Biochemist: The target is HepT, an mRNA nuclease from Shewanella oneidensis: MNDIIINKIATIKRCIKRIQQVYGDGSQFKQDFTLQDSVILNLQRCCEACIDIANHINRQQQLGIPQSSRDSFTLLAQNNLITQPLSDNLKKMVGLRNIAVHDYQELNLDIVVHVVQHHLEDFEQFIDVIKAE

The starting binder is a nanobody: QLQLVESGGGLVQAGGSMRLSCAASRNDGIIEMGWHRQAPGKQRELVAKIIDGSITYADSVKGRFTISRDNTKNTVYLQMNSLKVEDTAVYYCAAASFDYFKQYWGQGTQVTVSS

Predicted complex (target, then binder):
Amino acid sequence: MNDIIINKIATIKRCIKRIQQVYGDGSQFKQDFTLQDSVILNLQRCCEACIDIANHINRQQQLGIPQSSRDSFTLLAQNNLITQPLSDNLKKMVGLRNIAVHDYQELNLDIVVHVVQHHLEDFEQFIDVIKAE
Amino acid sequence: QLQLVESGGGLVQAGGSMRLSCAASRNDGIIEMGWHRQAPGKQRELVAKIIDGSITYADSVKGRFTISRDNTKNTVYLQMNSLKVEDTAVYYCAAASFDYFKQYWGQGTQVTVSS
């Protein structure tokens, strides 16, 4: 497995752990902007690392030239490297990253809570699939 | 685009009941549906919402209003009982989607409670 991919996997794992530590039981999350900023930043970093891994694999396996960050996951799914449901969820996480970077004030915190509670597993599933390659 | 279509508003006597409904045009990752209201000269305020099965009510409506959701129809309902003149407002349906990370608003429906 390529050293670049190994380093991106380590980044994703570190960011997930940080999100879980900072979020805790979630009781203070909506009242504390510092917790919000930390969780959102680490989610953004998870998304970016997954995009970087997908781009690297697409190039190395000559799966195509992605036209966008979301397209990187589409190419992986079309070539059966990840499932379609996982690809769909990772593409939605690109949407989170885009809002966090460009429209932070428009971000609905209920959606962030939903991601922390139900979709951190999407990043772990991606890692597991990539490791099995 | 996700569109929200509200129905059920109108005029009602104090002490009466009314049911609002709101249907979403698509099921694309909706994780939250609910109702807000805005009385004349006041800020829009939360009335009730459902997020992944968890329900939140404003203190002013607890025990009088009931929110429910039919996920098969992408529809949320607000049953309003024991209505008061101060419940008079424009009621807005709201939804939040994981697919778009955005909150969506209906056009609003007028509820007028007369004494």

How does it sit on the target?

Structural biologist: Mostly against helices. Numbering each chain sequentially, CDR3 puts Phe98 against target Lys92, Met93, His114, Val115 and His119, and Phe101 against target Gly95, Leu96, Ile99, Ile111 and Val115. Binder Ile31 and Ala96 also touch Ile111. Around this largely nonpolar core, binder Asp99 and Lys49 form salt bridges with target Lys92 and Asp110, respectively. Nothing here is measured in a lab: structures and outcomes alike are computed predictions.

Biochemist: Call the best design so far the reference. What do p.Lys49Tyr, p.Asp52Ser and p.Asp99Arg do together?

Structural biologist: That mutant comes out far behind in the prediction. It removes the binder charges in both salt bridges and alters Asp52, which hydrogen bonds to target His114. Arginine might also repel target Lys92, but the new pose is unreliable and no single mutation can be blamed.

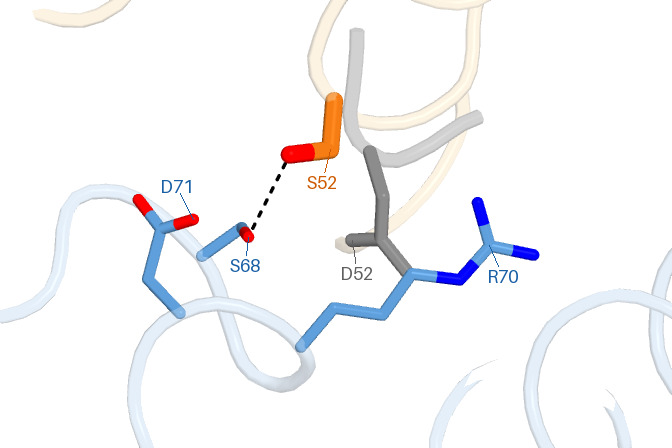
The p.Asp52Ser site near target Ser68, Arg70 and Asp71, with the old binder laid onto the new pose; old side chains are gray, new ones orange and target residues blue. Dashes in these pictures mark polar contacts in a single prediction; a bond that most other predictions lack is treated as absent in the text.

Biochemist: What about p.Lys49Asn, p.Phe98Ile and p.Phe101Met?

Structural biologist: They come out behind. Both CDR3 phenylalanines give way to nonaromatic side chains, and CDR2 loses the charge that pairs with target Asp110. Being hydrophobic may not be enough to replace those rings, though there is no trustworthy pose to check.

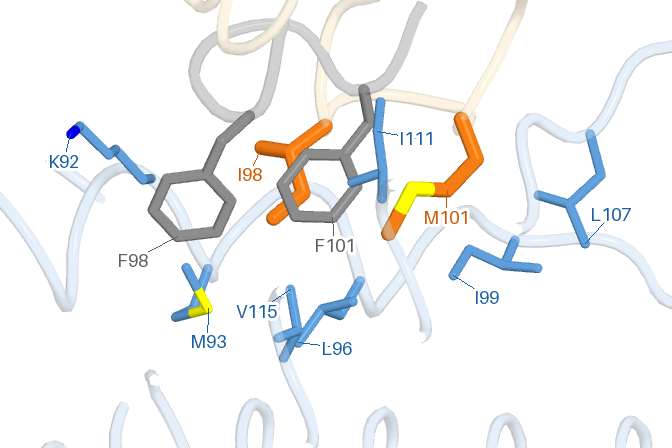
Mutations p.Phe101Met and p.Phe98Ile among target Lys92, Met93, Leu96, Ile99 and Val115.

Biochemist: And p.Ala96Gly with p.Phe101His?

Structural biologist: The prediction puts it about level, so the reference stays. Binder Gly96 only grazes target Ile111, and the pose shifts. His101 leaves the phenylalanine's nonpolar contacts to touch target Leu107 and hydrogen bond with target Asp103 and the Asn108 backbone. The new polar contacts may offset the lost packing.

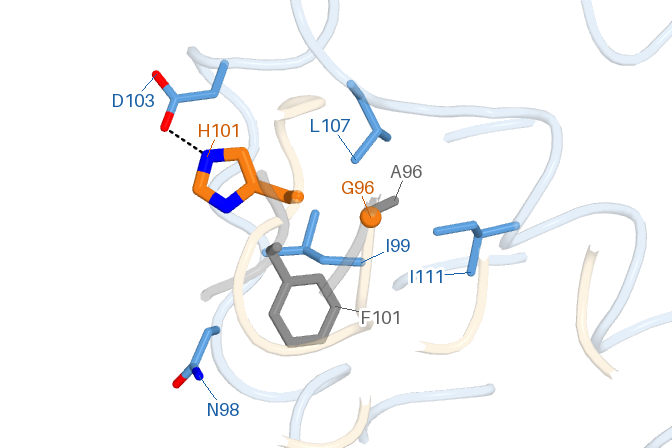
Mutations p.Phe101His and p.Ala96Gly near target Ile99, Asp103, Leu107 and Ile111, with the old binder overlaid on the new pose.

Biochemist: How does p.Ile31Lys fare in CDR1?

Structural biologist: It falls far behind. Ile31 rests on target Ile111 and His114, and a charged side chain there would probably have to shed water beside a nonpolar surface. That is an inference, since the mutant cannot be placed with confidence.

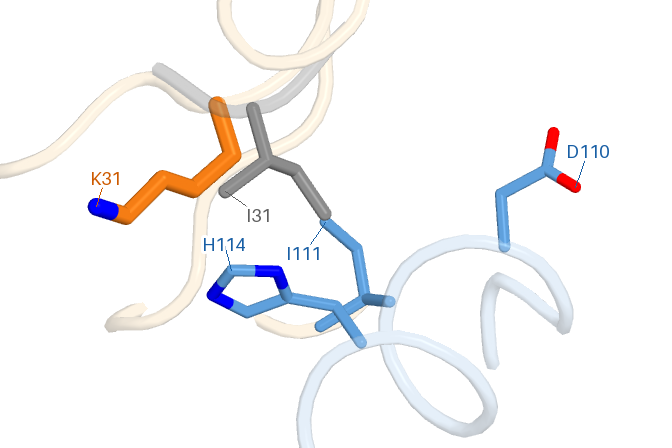
Mutation p.Ile31Lys beside target Asp110, Ile111 and His114.

Biochemist: What does p.Phe101Leu do alone?

Structural biologist: It comes out roughly even and is not kept. In a shifted pose, leucine retains target Leu96, Ile99 and Ile111, trades Gly95 and Val115 for Leu107 and Val112, and makes a backbone hydrogen bond with Asn108. A smaller nonpolar residue seems tolerable here when the binder can resettle.

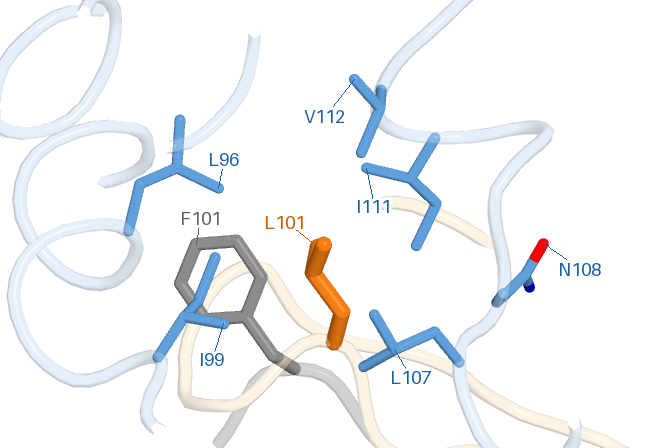
Mutation p.Phe101Leu among target Leu96, Ile99, Leu107, Ile111 and Val112, with the old binder superimposed on the new pose.

Biochemist: And the other phenylalanine, with p.Phe98Val?

Structural biologist: This one comes out behind, with no dependable pose. The ring spans from target Lys92 and Met93 to His114, Val115 and His119, and valine is probably too short to bridge that distance.

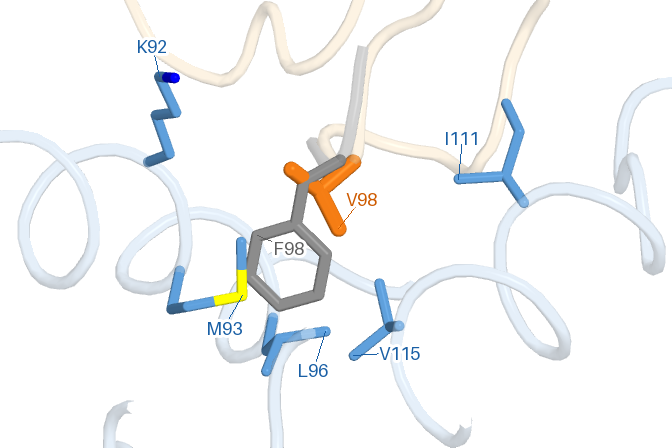
Mutation p.Phe98Val near target Lys92, Met93 and Val115, with the old binder laid onto the new pose.

Biochemist: What if p.Asp52Ser comes by itself?

Structural biologist: It probably comes out behind, so the reference stands. Serine keeps this CDR2 position's hydrogen bond to target His114. Elsewhere, despite some new contacts, binder Asp99 loses its salt bridge to target Lys92, and binder Phe98 leaves target Met93. Any cost may therefore be indirect.

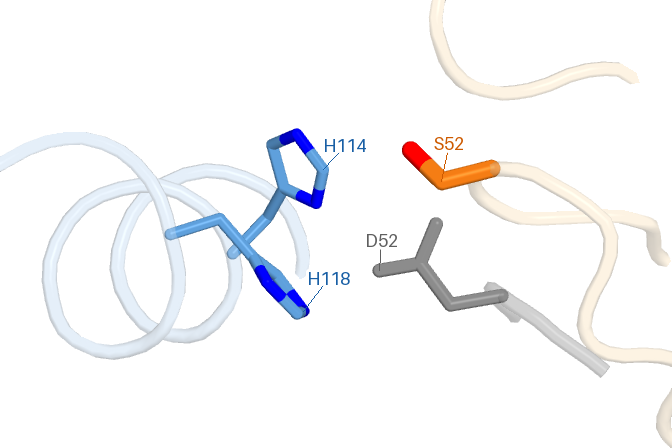
Mutation p.Asp52Ser beside target His114 and His118.

Biochemist: How about p.Glu32Trp, p.Thr56Asp and p.Tyr100Asp?

Structural biologist: The trio lands behind in the prediction. Binder Glu32 sits against the like-charged target Asp110, while binder Thr56 has no steady contact and Tyr100 just brushes target Ile99. Removing the repulsion might be expected to help, but tryptophan's bulk or the added acids could outweigh that. The pose is too uncertain to tell.

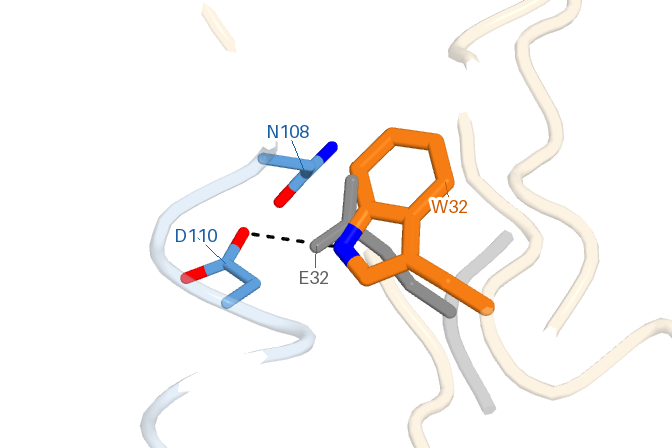
Mutation p.Glu32Trp near target Asn108 and Asp110.

Biochemist: Within CDR3, what of p.Ala96Met, p.Ser97Val and p.Phe98Thr?

Structural biologist: That mutant trails far behind and has no reliable placement. Two small residues beside target Ile111 grow, while the ring at binder position 98 becomes small and polar. Losing the ring plausibly contributes, as with valine, and crowding may add to it.

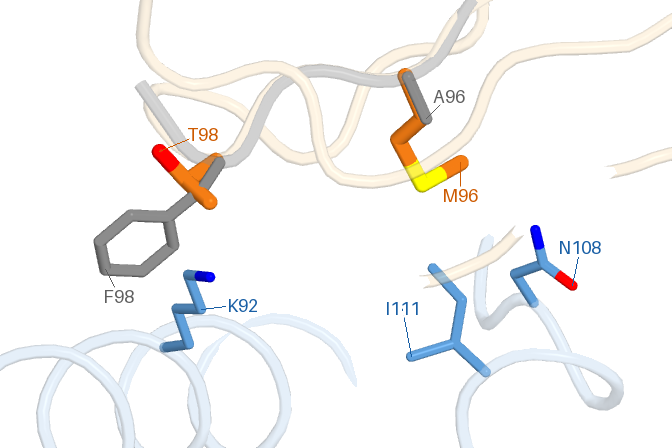
Mutations p.Phe98Thr and p.Ala96Met near target Lys92, Asn108 and Ile111, with the old binder overlaid on the new pose.

Biochemist: What happens with p.Glu32Asn and p.Phe101Trp?

Structural biologist: The pair comes out slightly ahead in the prediction and becomes the reference. Neutral Asn32 hydrogen bonds to target Asp110, where glutamate had put a like charge. Trp101 keeps the phenylalanine's partners, adds target Val112 and hydrogen bonds to the target Lys92 backbone, as its ring NH allows. Binder Asp52 loses its bond to target His114. Either mutation could account for the gain.

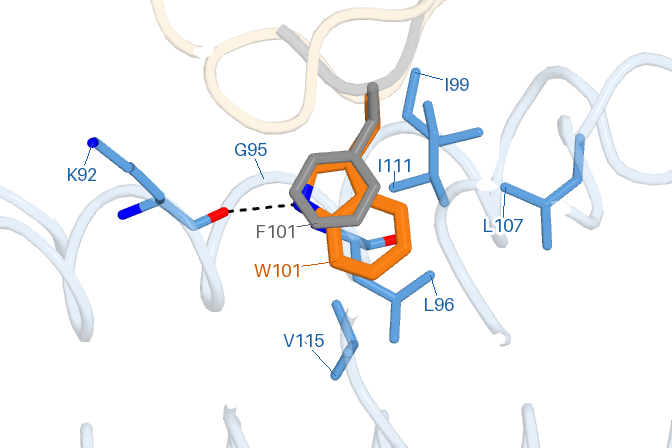
Mutation p.Phe101Trp among target Lys92, Gly95, Leu96, Ile99, Ile111 and Val115.

Biochemist: From there, what do p.Ile51Val, p.Trp101His and p.Gln103Thr give?

Structural biologist: A mutant that comes out behind. His101 hydrogen bonds to the target backbone at Lys92 and Leu96 but no longer reaches Ile111, Val112 or Val115. Binder Thr103 lacks the glutamine's hydrogen bond to target Asn108, and Val51 settles against target Asp110. The lost nonpolar packing is a likely cause, though it is not isolated.

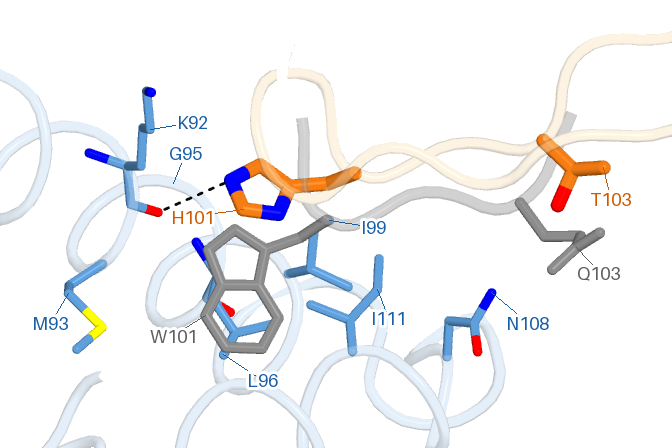
Mutations p.Trp101His and p.Gln103Thr with target Lys92, Leu96, Ile99, Asn108 and Ile111.

Biochemist: And p.Gly29Asp, p.Ala96Gly and p.Tyr100Gly?

Structural biologist: They edge slightly ahead, and all three are carried forward. In CDR1, Asp29 forms a salt bridge with target Lys92, where glycine had no steady partner. Binder Gly96 loosens its contact with target Ile111, and position 100 still only skims target Ile99. Binder Trp101 gains a backbone hydrogen bond to target Asn108, and binder Lys102 meets target Ile99 and Glu106, though Phe98 loses some packing. The new charge pair may help, or the glycines may let CDR3 settle differently.

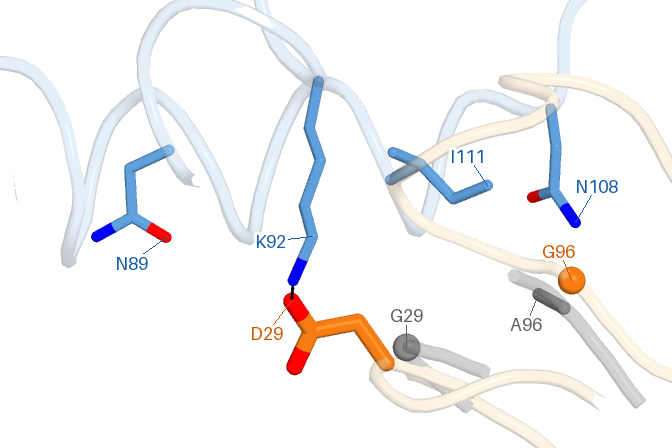
Mutations p.Ala96Gly and p.Gly29Asp near target Asn89, Lys92, Asn108 and Ile111.

Biochemist: What does p.Asn32Phe do to that reference?

Structural biologist: It puts the design behind in the prediction. Phenylalanine lies against target Asp110 but cannot make asparagine's hydrogen bond, and binder Asp29 switches its salt bridge from target Lys92 to Arg70. The carboxylate of Asp110 seems to prefer a small polar partner, which also fits the mutant carrying tryptophan here.

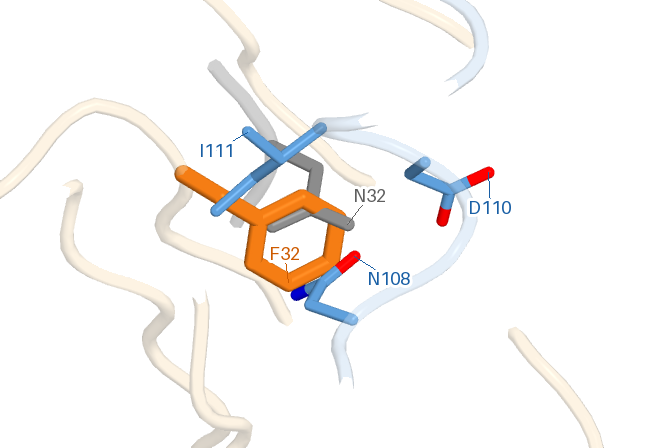
Mutation p.Asn32Phe beside target Asn108, Asp110 and Ile111.

Biochemist: How does p.Gln103Thr fare by itself?

Structural biologist: It comes out ahead and becomes the reference. Threonine here hydrogen bonds to target Asn108, just as glutamine does, and binder Lys102 loses a salt bridge with target Glu106, so the contacts do not explain the gain. The same mutation appears in an earlier mutant that falls behind, so a group's outcome need not apply to each member.

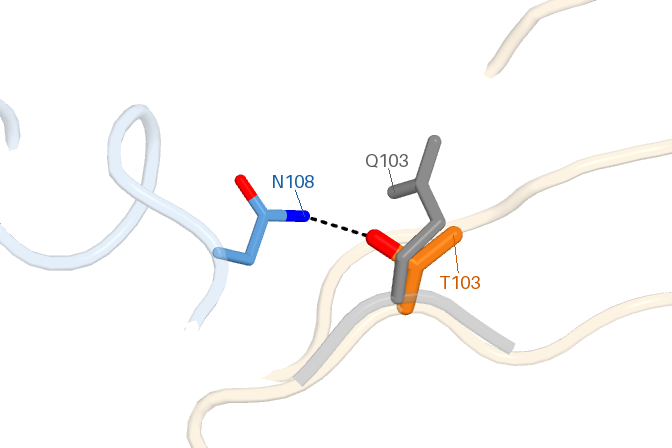
Mutation p.Gln103Thr beside target Asn108.

Biochemist: What about p.Ile31Val with p.Trp101His?

Structural biologist: The prediction places it far behind. Val31 keeps the isoleucine's contacts with target Ile111 and His114. His101 still hydrogen bonds to the target backbone but loses Met93, Leu107, Ile111, Val112 and Val115. That suggests an underfilled nonpolar pocket, although valine may contribute.

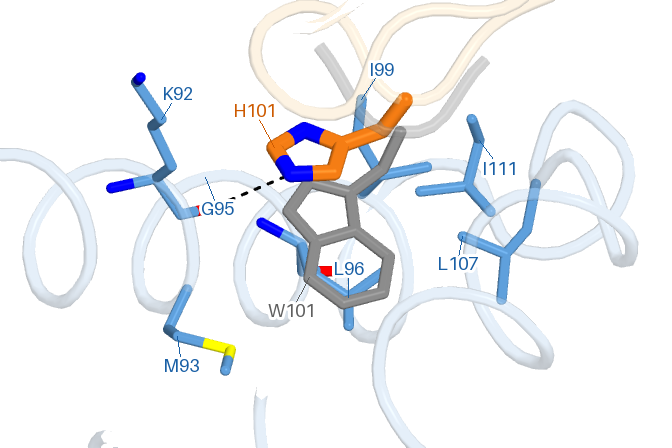
Mutation p.Trp101His among target Lys92, Met93, Leu96, Leu107 and Ile111.

Biochemist: And p.Ile55Pro, p.Thr56Tyr and p.Trp101His?

Structural biologist: This mutant also comes out far behind. Binder positions 55 and 56 have no steady target contact before or after, though proline could distort CDR2. His101 sheds the same nonpolar partners, while binder Asp52 and Asp99 lose their links to target His114 and Arg70. Every mutant swapping this tryptophan for histidine falls behind, which implicates the swap without isolating it.

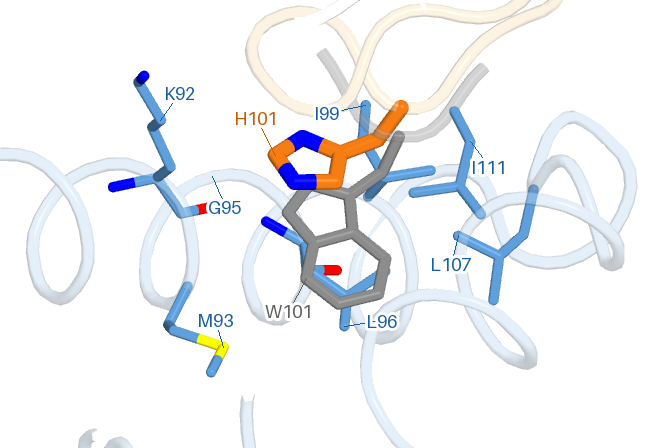
Mutation p.Trp101His with target Lys92, Gly95, Leu96, Ile99 and Ile111.

Biochemist: Which design is best overall?

Structural biologist: The one carrying p.Gly29Asp, p.Glu32Asn, p.Ala96Gly, p.Tyr100Gly, p.Phe101Trp and p.Gln103Thr. It comes out far ahead of the start, with a moderately confident predicted interface. Its sequence is: QLQLVESGGGLVQAGGSMRLSCAASRNDDIINMGWHRQAPGKQRELVAKIIDGSITYADSVKGRFTISRDNTKNTVYLQMNSLKVEDTAVYYCAAGSFDGWKTYWGQGTQVTVSS

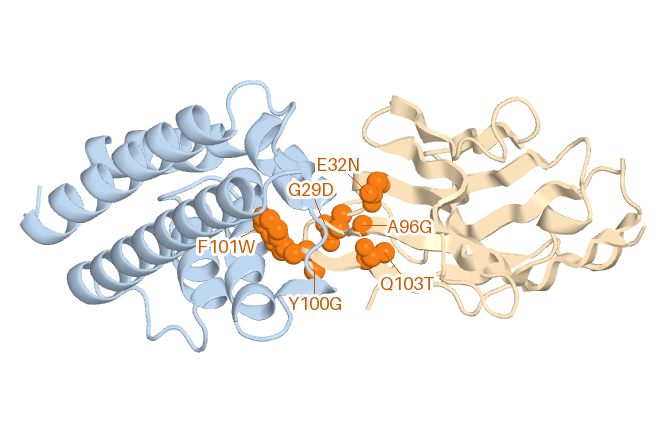
The whole final complex, with the target pale blue, the binder pale orange and side chains that differ from the start as orange spheres.

Biochemist: So what does this target want from a binder?

Structural biologist: The predictions favor two large aromatic residues in CDR3: Phe98 against target Lys92, Met93, Val115 and His119, and Trp101 filling the patch around target Leu96, Ile99 and Ile111 while bonding to the backbone. Beside them, binder position 31 does best as a nonpolar residue such as isoleucine.

At the rim, they favor complementary polar groups: binder Asn32 and Lys49 facing target Asp110, binder Asp29 and Asp99 facing target Lys92 and Arg70, and probably Asp52 facing target His114. Most of those charge pairs are supported only by grouped mutations. Binder Thr103, by target Asn108, is favored in its own right.

They disfavor lysine at binder position 31, a bulky ring at 32, a small side chain at 98 and removing the salt bridges together. At 101, leucine and a histidine-bearing mutant keep level with phenylalanine in shifted poses, but once tryptophan is in place, histidine's hydrogen bonds do not appear to make up for the lost packing.